Side-chain swaps in a nanobody designed against a DUF4157 domain-containing protein

The target is a DUF4157 domain-containing protein.

Target sequence: MKIVQNKLIPPKGFIAITLFGVVFARKELNETSKNHEAIHVKQGNEMLWVFFYLWYCIEWLIRLIQYRDKMLAYYNISFEREAYINQLDDEYLIKRKLFSWIKYL

Starting nanobody, numbered sequentially along the chain: QVQLVESGGGLVQPGGSLRLSCAASGFIRFILFMGWYRQAPGKQRELVARFIVGGGPDYADSVKGRFTISGDNAKNTVYLQMNSLKPEDTAVYYCNALAIPYDRGNRAYNYWGQGTQVTVSS

All structures and binding effects described here are computed, not measured.

The first mutant carries I52→L in CDR2 and N106→Q in CDR3. In the starting binder, I52 rests against target I85 and Y104, and N106 against target M71. The mutant is predicted to bind about as well as the start, which remains the parent sequence. Both new residues keep the same partners, and binder F33 gains contact with target Y84, so these conservative swaps probably change little.

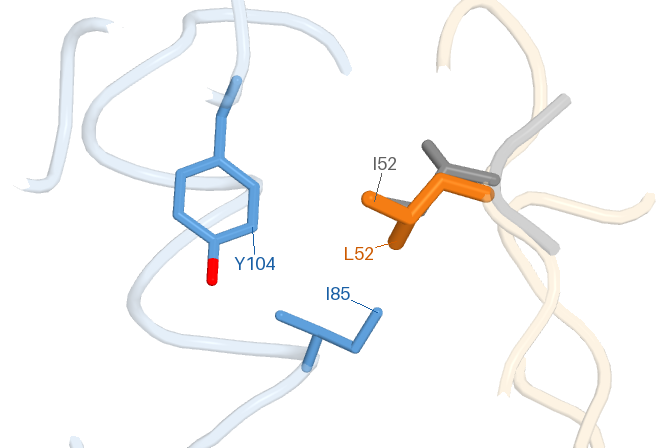
I52→L beside target I85 and Y104, with the old side chain gray, the new one orange and target residues blue. In every panel, a dashed line is a polar contact in that particular model; some don't hold up in repeat predictions, and the text doesn't count them.

G55→L in CDR2 and G105→R in CDR3 replace two glycines that lack steady target contacts. Predicted binding is better than that of the parent sequence, and both swaps are carried forward. L55 lies against target R81 and Y104, while R105 finds no lasting partner. Binder W112 gains target L88, although the binder's F30, R50 and I52 lose target Y67, N86 and Y104, respectively. Burial of the leucine plausibly helps, but neither swap is tested alone.

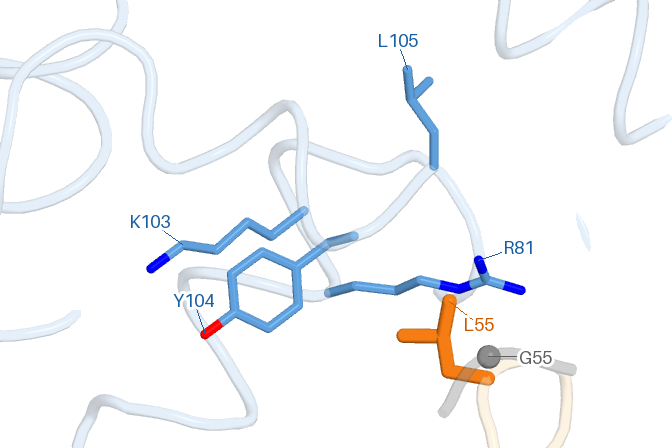
G55→L with target R81, K103, Y104 and L105.

R50→I and I52→Y alter two CDR2 residues that lean on target I85, with R50 also hydrogen bonding to its backbone. The calculations indicate that the pair strongly disfavors complex formation, and the parent sequence stands. No reliable bound structure emerges. An isoleucine side chain cannot replace the arginine's hydrogen bond, and tyrosine may be too large for a site that accepts isoleucine or leucine.

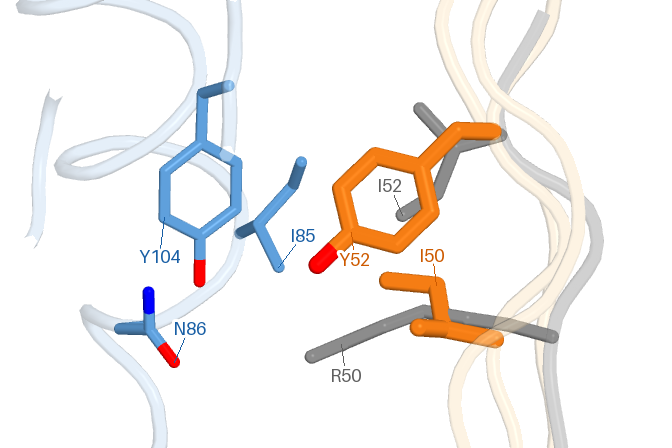
R50→I and I52→Y near target I85, N86 and Y104.

In the mutant with V53→G and I100→T, the original valine grazes target N76 and R81, and the isoleucine sits against target Y75. The predicted effect on binding is very unfavorable, and neither swap is kept. The binder cannot be placed with confidence. Glycine may loosen CDR2, while threonine offers the target's aromatic ring a smaller, more polar surface.

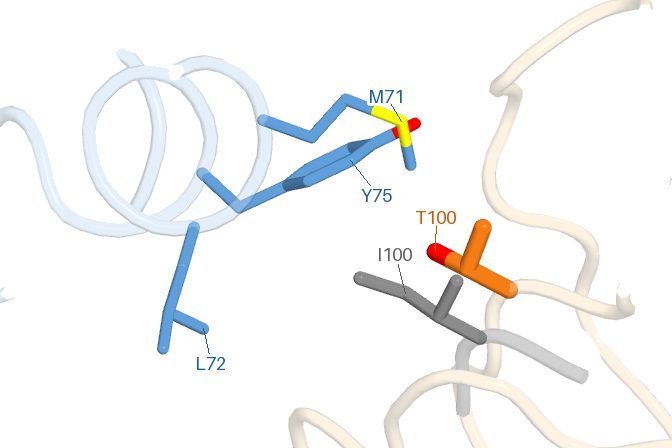
I100→T near target M71, L72 and Y75.

F30→Y changes a CDR1 residue touching target L72, and N110→Y a CDR3 residue that only brushes target Q87 and L88. Modelled binding is preserved, and the parent sequence stays. Y30 retains the L72 contact. Y110 lies against target Q87 and L88 and hydrogen bonds to Q87 and the Y84 backbone, while binder N106 meets target M71. The extra contacts bring no evident gain, perhaps because burying polar groups costs their bonds to water.

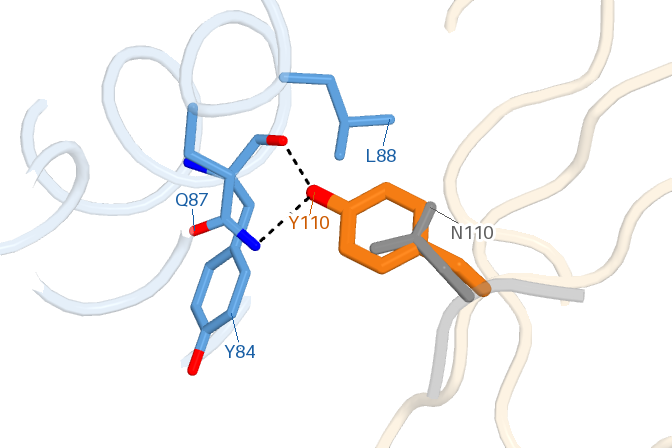
N110→Y with target Y84, Q87 and L88.

F30→Y is next paired with G54→P. The phenylalanine contacts target L72, and the CDR2 glycine just reaches target R81. This mutant is predicted to associate more readily than the parent sequence and replaces it. Y30 stays on target L72, P54 lightly touches target Y67, N76 and R81, and binder N106 again meets target M71. Proline may stiffen CDR2 in a useful shape. The preceding mutant, which shares Y30, supports that reading without isolating the proline.

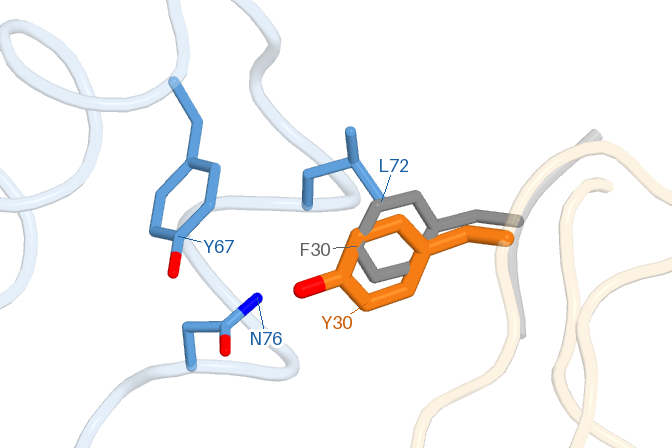
F30→Y with target Y67, L72 and N76.

F33→Y, N106→T and Q at position 110 (N110→Q) are introduced together. Beforehand, binder F33 contacts target I85, N106 contacts target M71, and N110 skims target Q87 and L88. Set against the parent sequence, the mutant is a stronger predicted binder, and all three swaps are retained. Y33 keeps target I85, T106 only grazes target M71 and Y75, and Q110 settles against target L88. Glutamine's longer reach may account for that contact, but the contacts do not clearly explain the gain.

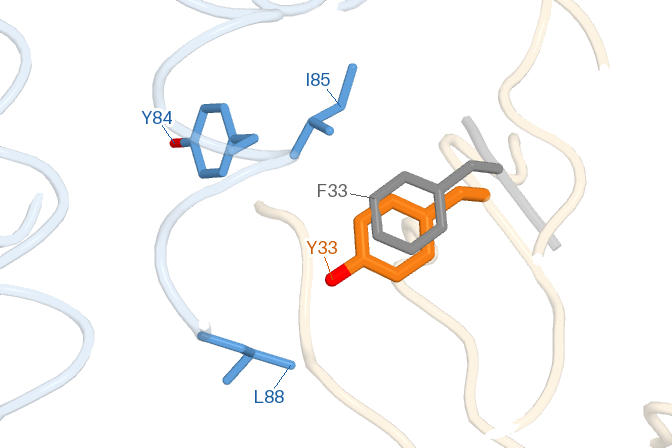
F33→Y beside target Y84, I85 and L88.

Y30→E replaces the ring on target L72, and A108→L a small CDR3 residue that touches target Y75 and hydrogen bonds to it through its own backbone. Computed binding is worse than that of the parent sequence, which is kept. The binder docks differently, with E30 hydrogen bonding to target Q87 and L108 touching target Y75 and I85 without the backbone bond. A charge beside the target leucine, or added bulk in CDR3, may disfavor the earlier arrangement.

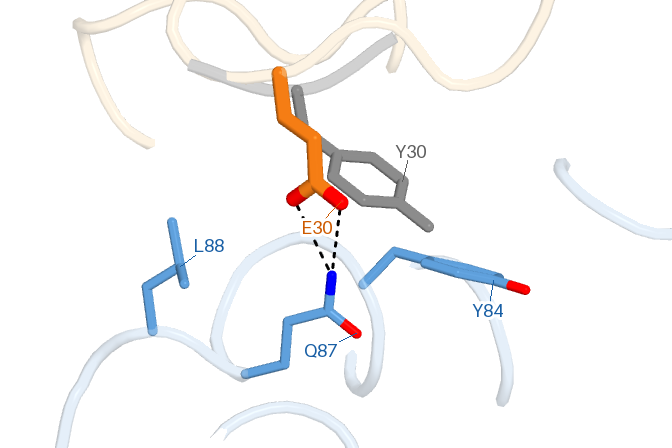
Y30→E with target Y84, Q87 and L88, the parent binder superposed on the mutant's pose.

R29→F, A108→Y and Q110→V change residues that contact target M71, Y75 and L88, respectively, including the alanine whose backbone bonds to Y75. In the calculations these swaps strongly disfavor complex formation, and they are dropped. The binding geometry is too uncertain to assign contacts. Crowding at binder position 108 would fit both this result and the leucine mutant, although other swaps accompany each.

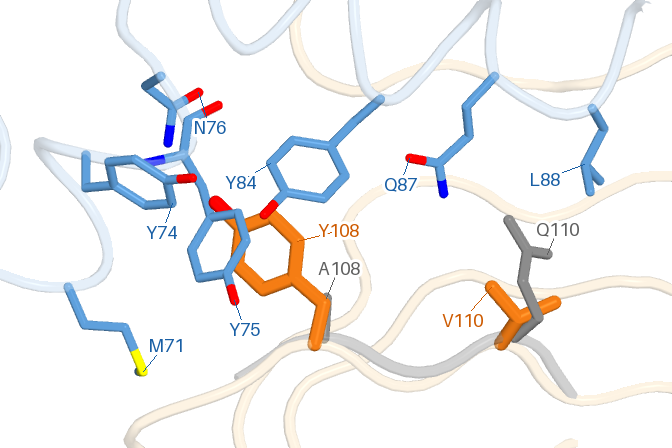
A108→Y and Q110→V, overlaid on the parent pose, near target M71, Y75, Y84, Q87 and L88.

Y33→M, R50→M and I52→Y replace three residues gathered around target I85, among them the arginine bonded to its backbone. The expected effect on binding is highly unfavorable, so the parent sequence is unchanged. The model gives no trustworthy placement. As in the earlier mutant with I50 and Y52, the arginine is lost and a bulky ring arrives nearby, suggesting that this patch tolerates one or both changes poorly.

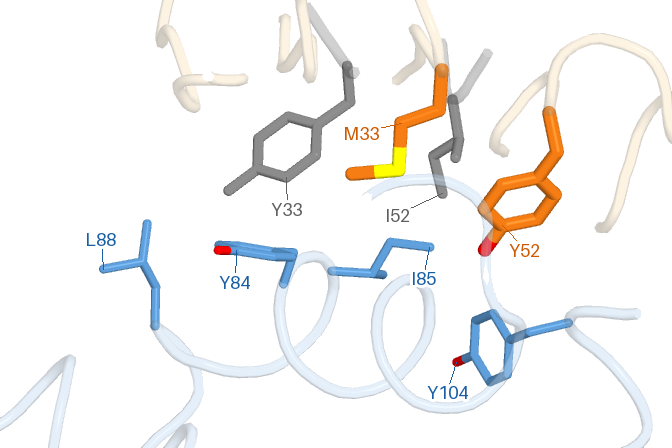
Y33→M and I52→Y near target Y84, I85, L88 and Y104.

Y30→F removes a hydroxyl from the ring on target L72, and I100→W enlarges a residue lying against target M71 and Y75. Predicted binding is severely impaired, and the swaps are discarded. F30 and W100 keep those same partners, so the contacts do not explain the loss. Tryptophan may fit awkwardly in place of a compact aliphatic group, though the missing hydroxyl could also matter.

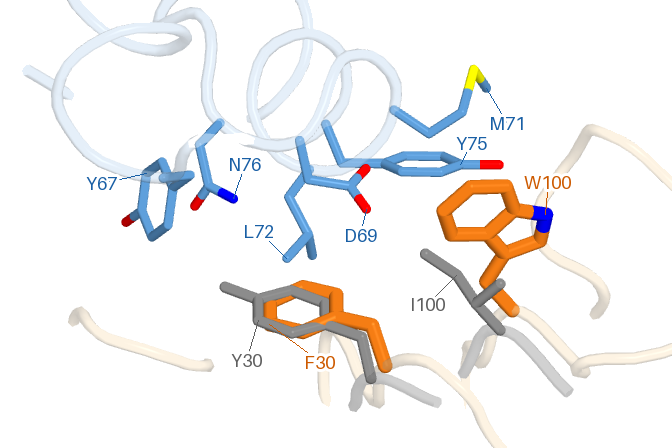
I100→W and Y30→F with target Y67, D69, M71, L72, Y75 and N76.

Y33→F, L98→Y and R107→Y act on residues touching target I85, Y84 and I15, respectively. The mutant is computed to associate far less readily than the parent sequence and is set aside. F33 contacts target Y84 and I85, and Y98 stays on target Y84. Y107 trades target I15 for G13 and M71, hydrogen bonding to the G13 backbone, while binder P54 loses target R81. Two added rings may strain the fit of CDR3 despite the new contacts.

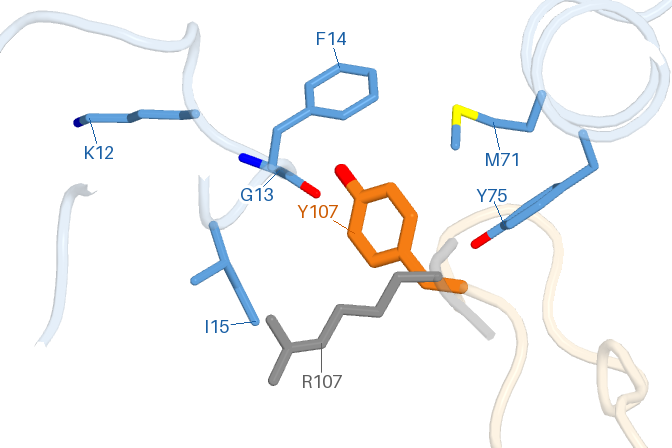
R107→Y with target K12, G13, F14, I15, M71 and Y75.

R29→Y changes a CDR1 residue resting on target M71, and D103→E a CDR3 residue with no stable target contact. The mutant is a stronger predicted binder and becomes the parent sequence. Y29 lies against target D69, M71 and L72, hydrogen bonding to D69 and the L72 backbone, while E103 remains unengaged. Elsewhere, binder L32 gains target Y84, the R105 backbone bonds to target Y75, and T106 bonds to the target G13 backbone. Binder A108 leaves target Y75, and R50 loses its packing against target I85. Tyrosine's ring and hydroxyl plausibly suit this mixed nonpolar and acidic patch, but the glutamate may contribute through the CDR3 changes.

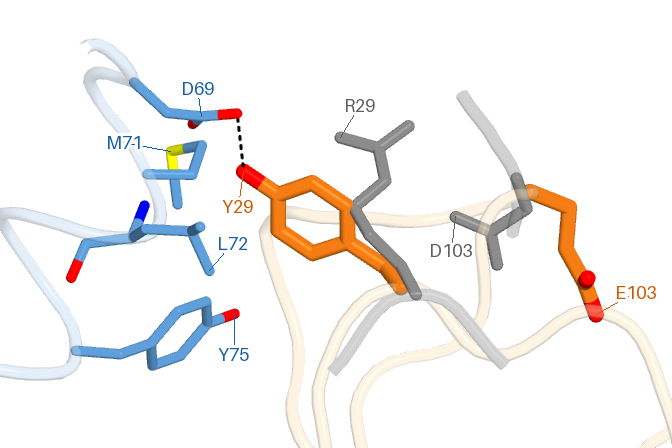
R29→Y and D103→E, shown with target D69, M71, L72 and Y75.

Y29→I replaces that tyrosine on target D69, M71 and L72, and I100→H the isoleucine on target Y75. Modelled binding is worse than that of the parent sequence, which stands. I29 has no steady partner, whereas H100 touches and hydrogen bonds to target Y75. Binder Y30 exchanges its bond to target N76 for one to D69 and gains M71 and Y75, but binder Y33 and P54 lose target I85 and R81. The new contacts probably fail to offset those lost.

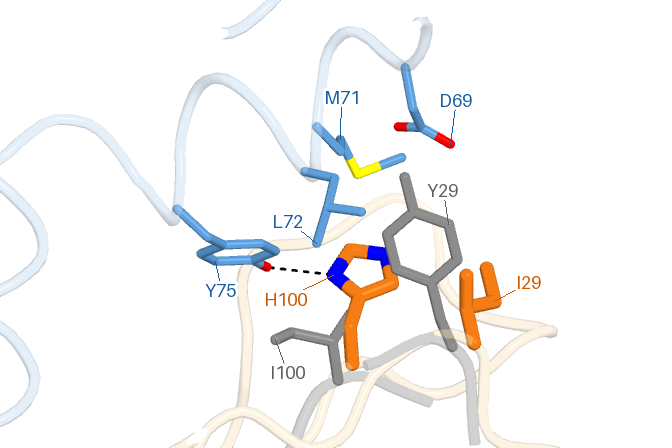
Y29→I and I100→H with target D69, M71, L72 and Y75.

Y29→H alters the same tyrosine, together with L32→R at a leucine that contacts target Y75 and Y84. The calculations indicate that these swaps greatly disfavor complex formation, and neither is adopted. No dependable pose is obtained. Arginine would bring a long, charged side chain into a site suited to leucine, and histidine may be too short to reproduce the tyrosine's hydrogen bonds.

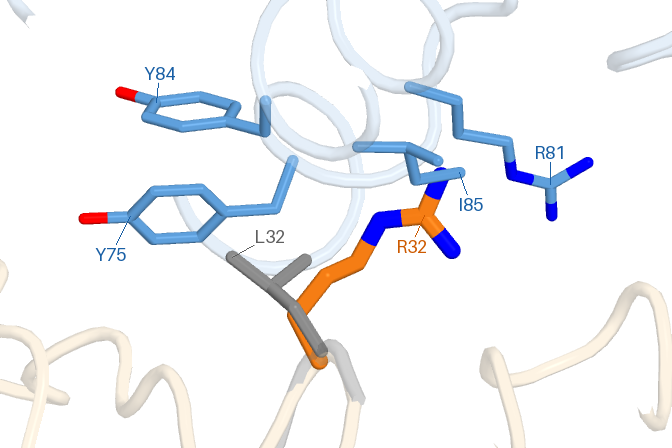
L32→R, overlaid on the parent pose, near target Y75, R81, Y84 and I85.

R105→L changes a residue whose backbone bonds to target Y75, and Q110→W one that touches target L88. The predicted effect is strongly unfavorable, and the parent sequence is retained. L105 keeps the backbone bond and adds target M71, and W110 stays on target L88. However, binder R50 loses its bond to target I85, T106 loses target M71, and R107 approaches the like-charged target K27. These indirect changes may outweigh the added nonpolar surface.

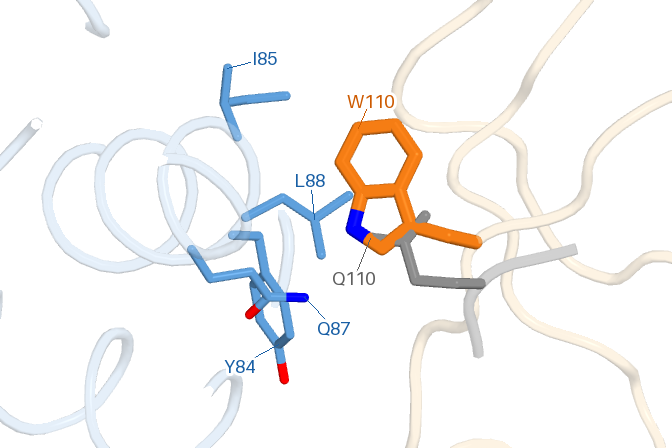
Q110→W with target Y84, I85, Q87 and L88.

I52→L and L55→I change residues on target I85 and Y104, while T106→D replaces a threonine that touches target G13, F14 and M71 and bonds to the G13 backbone. Computed binding is impaired, and the swaps are not kept. L52 and I55 hold their partners, but D106 only skims target M71. Binder Y29 loses target M71 and its L72 bond, and L32 loses target Y84, while A108 regains target Y75 and R50 again leans on target I85. Aspartate may suit the threonine's largely nonpolar site poorly, although its effect is not isolated.

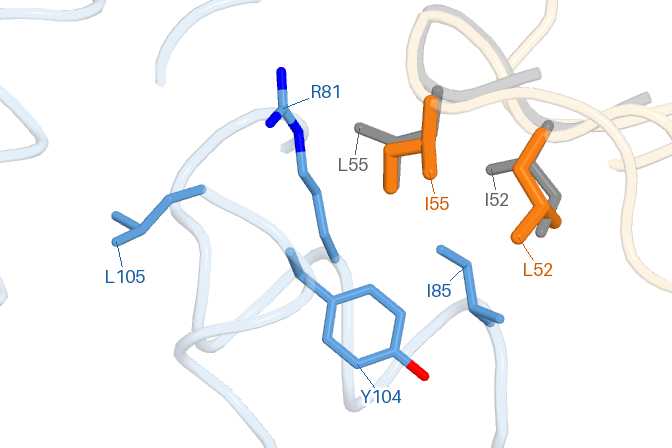
L55→I and I52→L with target R81, I85, Y104 and L105.

P54→T replaces the proline against target R81, and R104→L an arginine that scarcely reaches target G13. The mutant is expected to associate about as readily as the parent sequence, which stays. T54 keeps target R81, and L104 makes no persistent contact. Target Y75 gains binder Y30 and loses binder L32. Any stiffening by proline thus appears dispensable in this background.

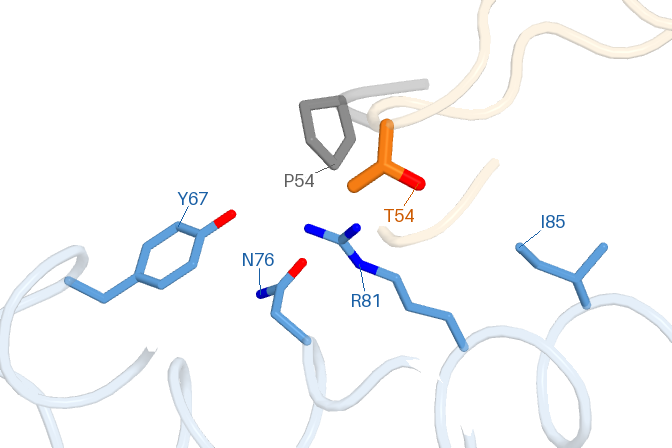
P54→T with target Y67, N76, R81 and I85.

I100→V and Q110→N each remove one carbon from residues touching target Y75 and L88, respectively. The mutant is predicted to be a roughly equivalent binder, and the parent sequence is kept. Both contacts persist, binder Y30 gains target Y75, and binder R107 nears the like-charged target K27. Modest shortening seems tolerable when the chemistry is conserved.

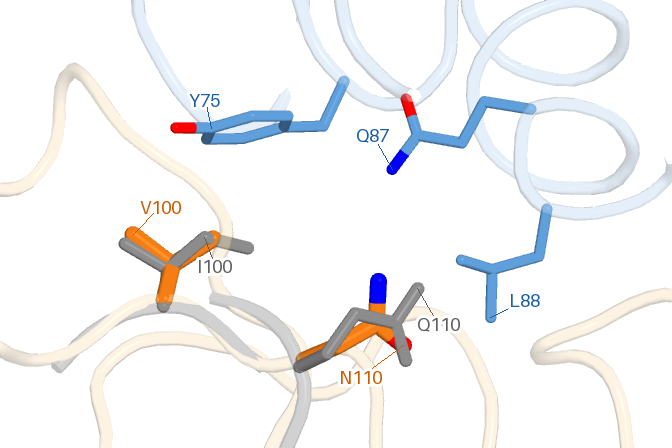
Q110→N and I100→V with target Y75, Q87 and L88.

The best design carries R29→Y, F30→Y, F33→Y, G54→P, G55→L, D103→E, G105→R, N106→T and N110→Q. It is predicted to bind far better than the start, with a confidently modelled interface.

Final sequence: QVQLVESGGGLVQPGGSLRLSCAASGFIYYILYMGWYRQAPGKQRELVARFIVPLGPDYADSVKGRFTISGDNAKNTVYLQMNSLKPEDTAVYYCNALAIPYERRTRAYQYWGQGTQVTVSS

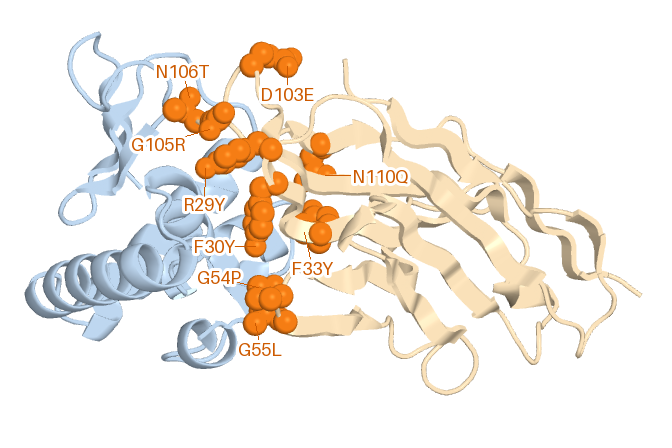
The whole final complex, with the target pale blue, the binder pale orange and side chains that differ from the start as orange spheres.

The predictions favor a binder that covers the target's helical residues M71, L72, Y75, Y84 and I85 with well-fitted nonpolar groups, supported by hydrogen bonds. Because swaps always come in combination, the preferences at single positions are inferences. In CDR1, they favor tyrosine at 29 for target D69, M71 and L72, tyrosine at 30 for target L72 and N76, and leucine at 32 for target Y75 and Y84. Target I85 is best served by binder Y33, a medium aliphatic residue at 52 and R50, which bonds to its backbone. Proline or threonine at binder position 54 meets target R81, and leucine at 55 covers target Y104.

In CDR3, the predictions favor leucine at 98 and alanine at 108 against target Y84, and isoleucine or valine at 100 against target Y75, which also bonds to the binder backbone at 105 and 107. Threonine at 106 suits target G13, F14 and M71, arginine at 107 reaches target I15, and glutamine or asparagine at 110 joins framework W112 on target L88.

Predicted binding falls in mutants that remove binder R50 or Y29, put charge at 30, 32 or 106, put a polar residue at 100, or add substantial bulk at 52, 98, 100 or 108. Larger side chains and extra contacts do not by themselves improve predicted binding, so the predictions favor additions that leave the fit around target Y75 and I85 largely intact.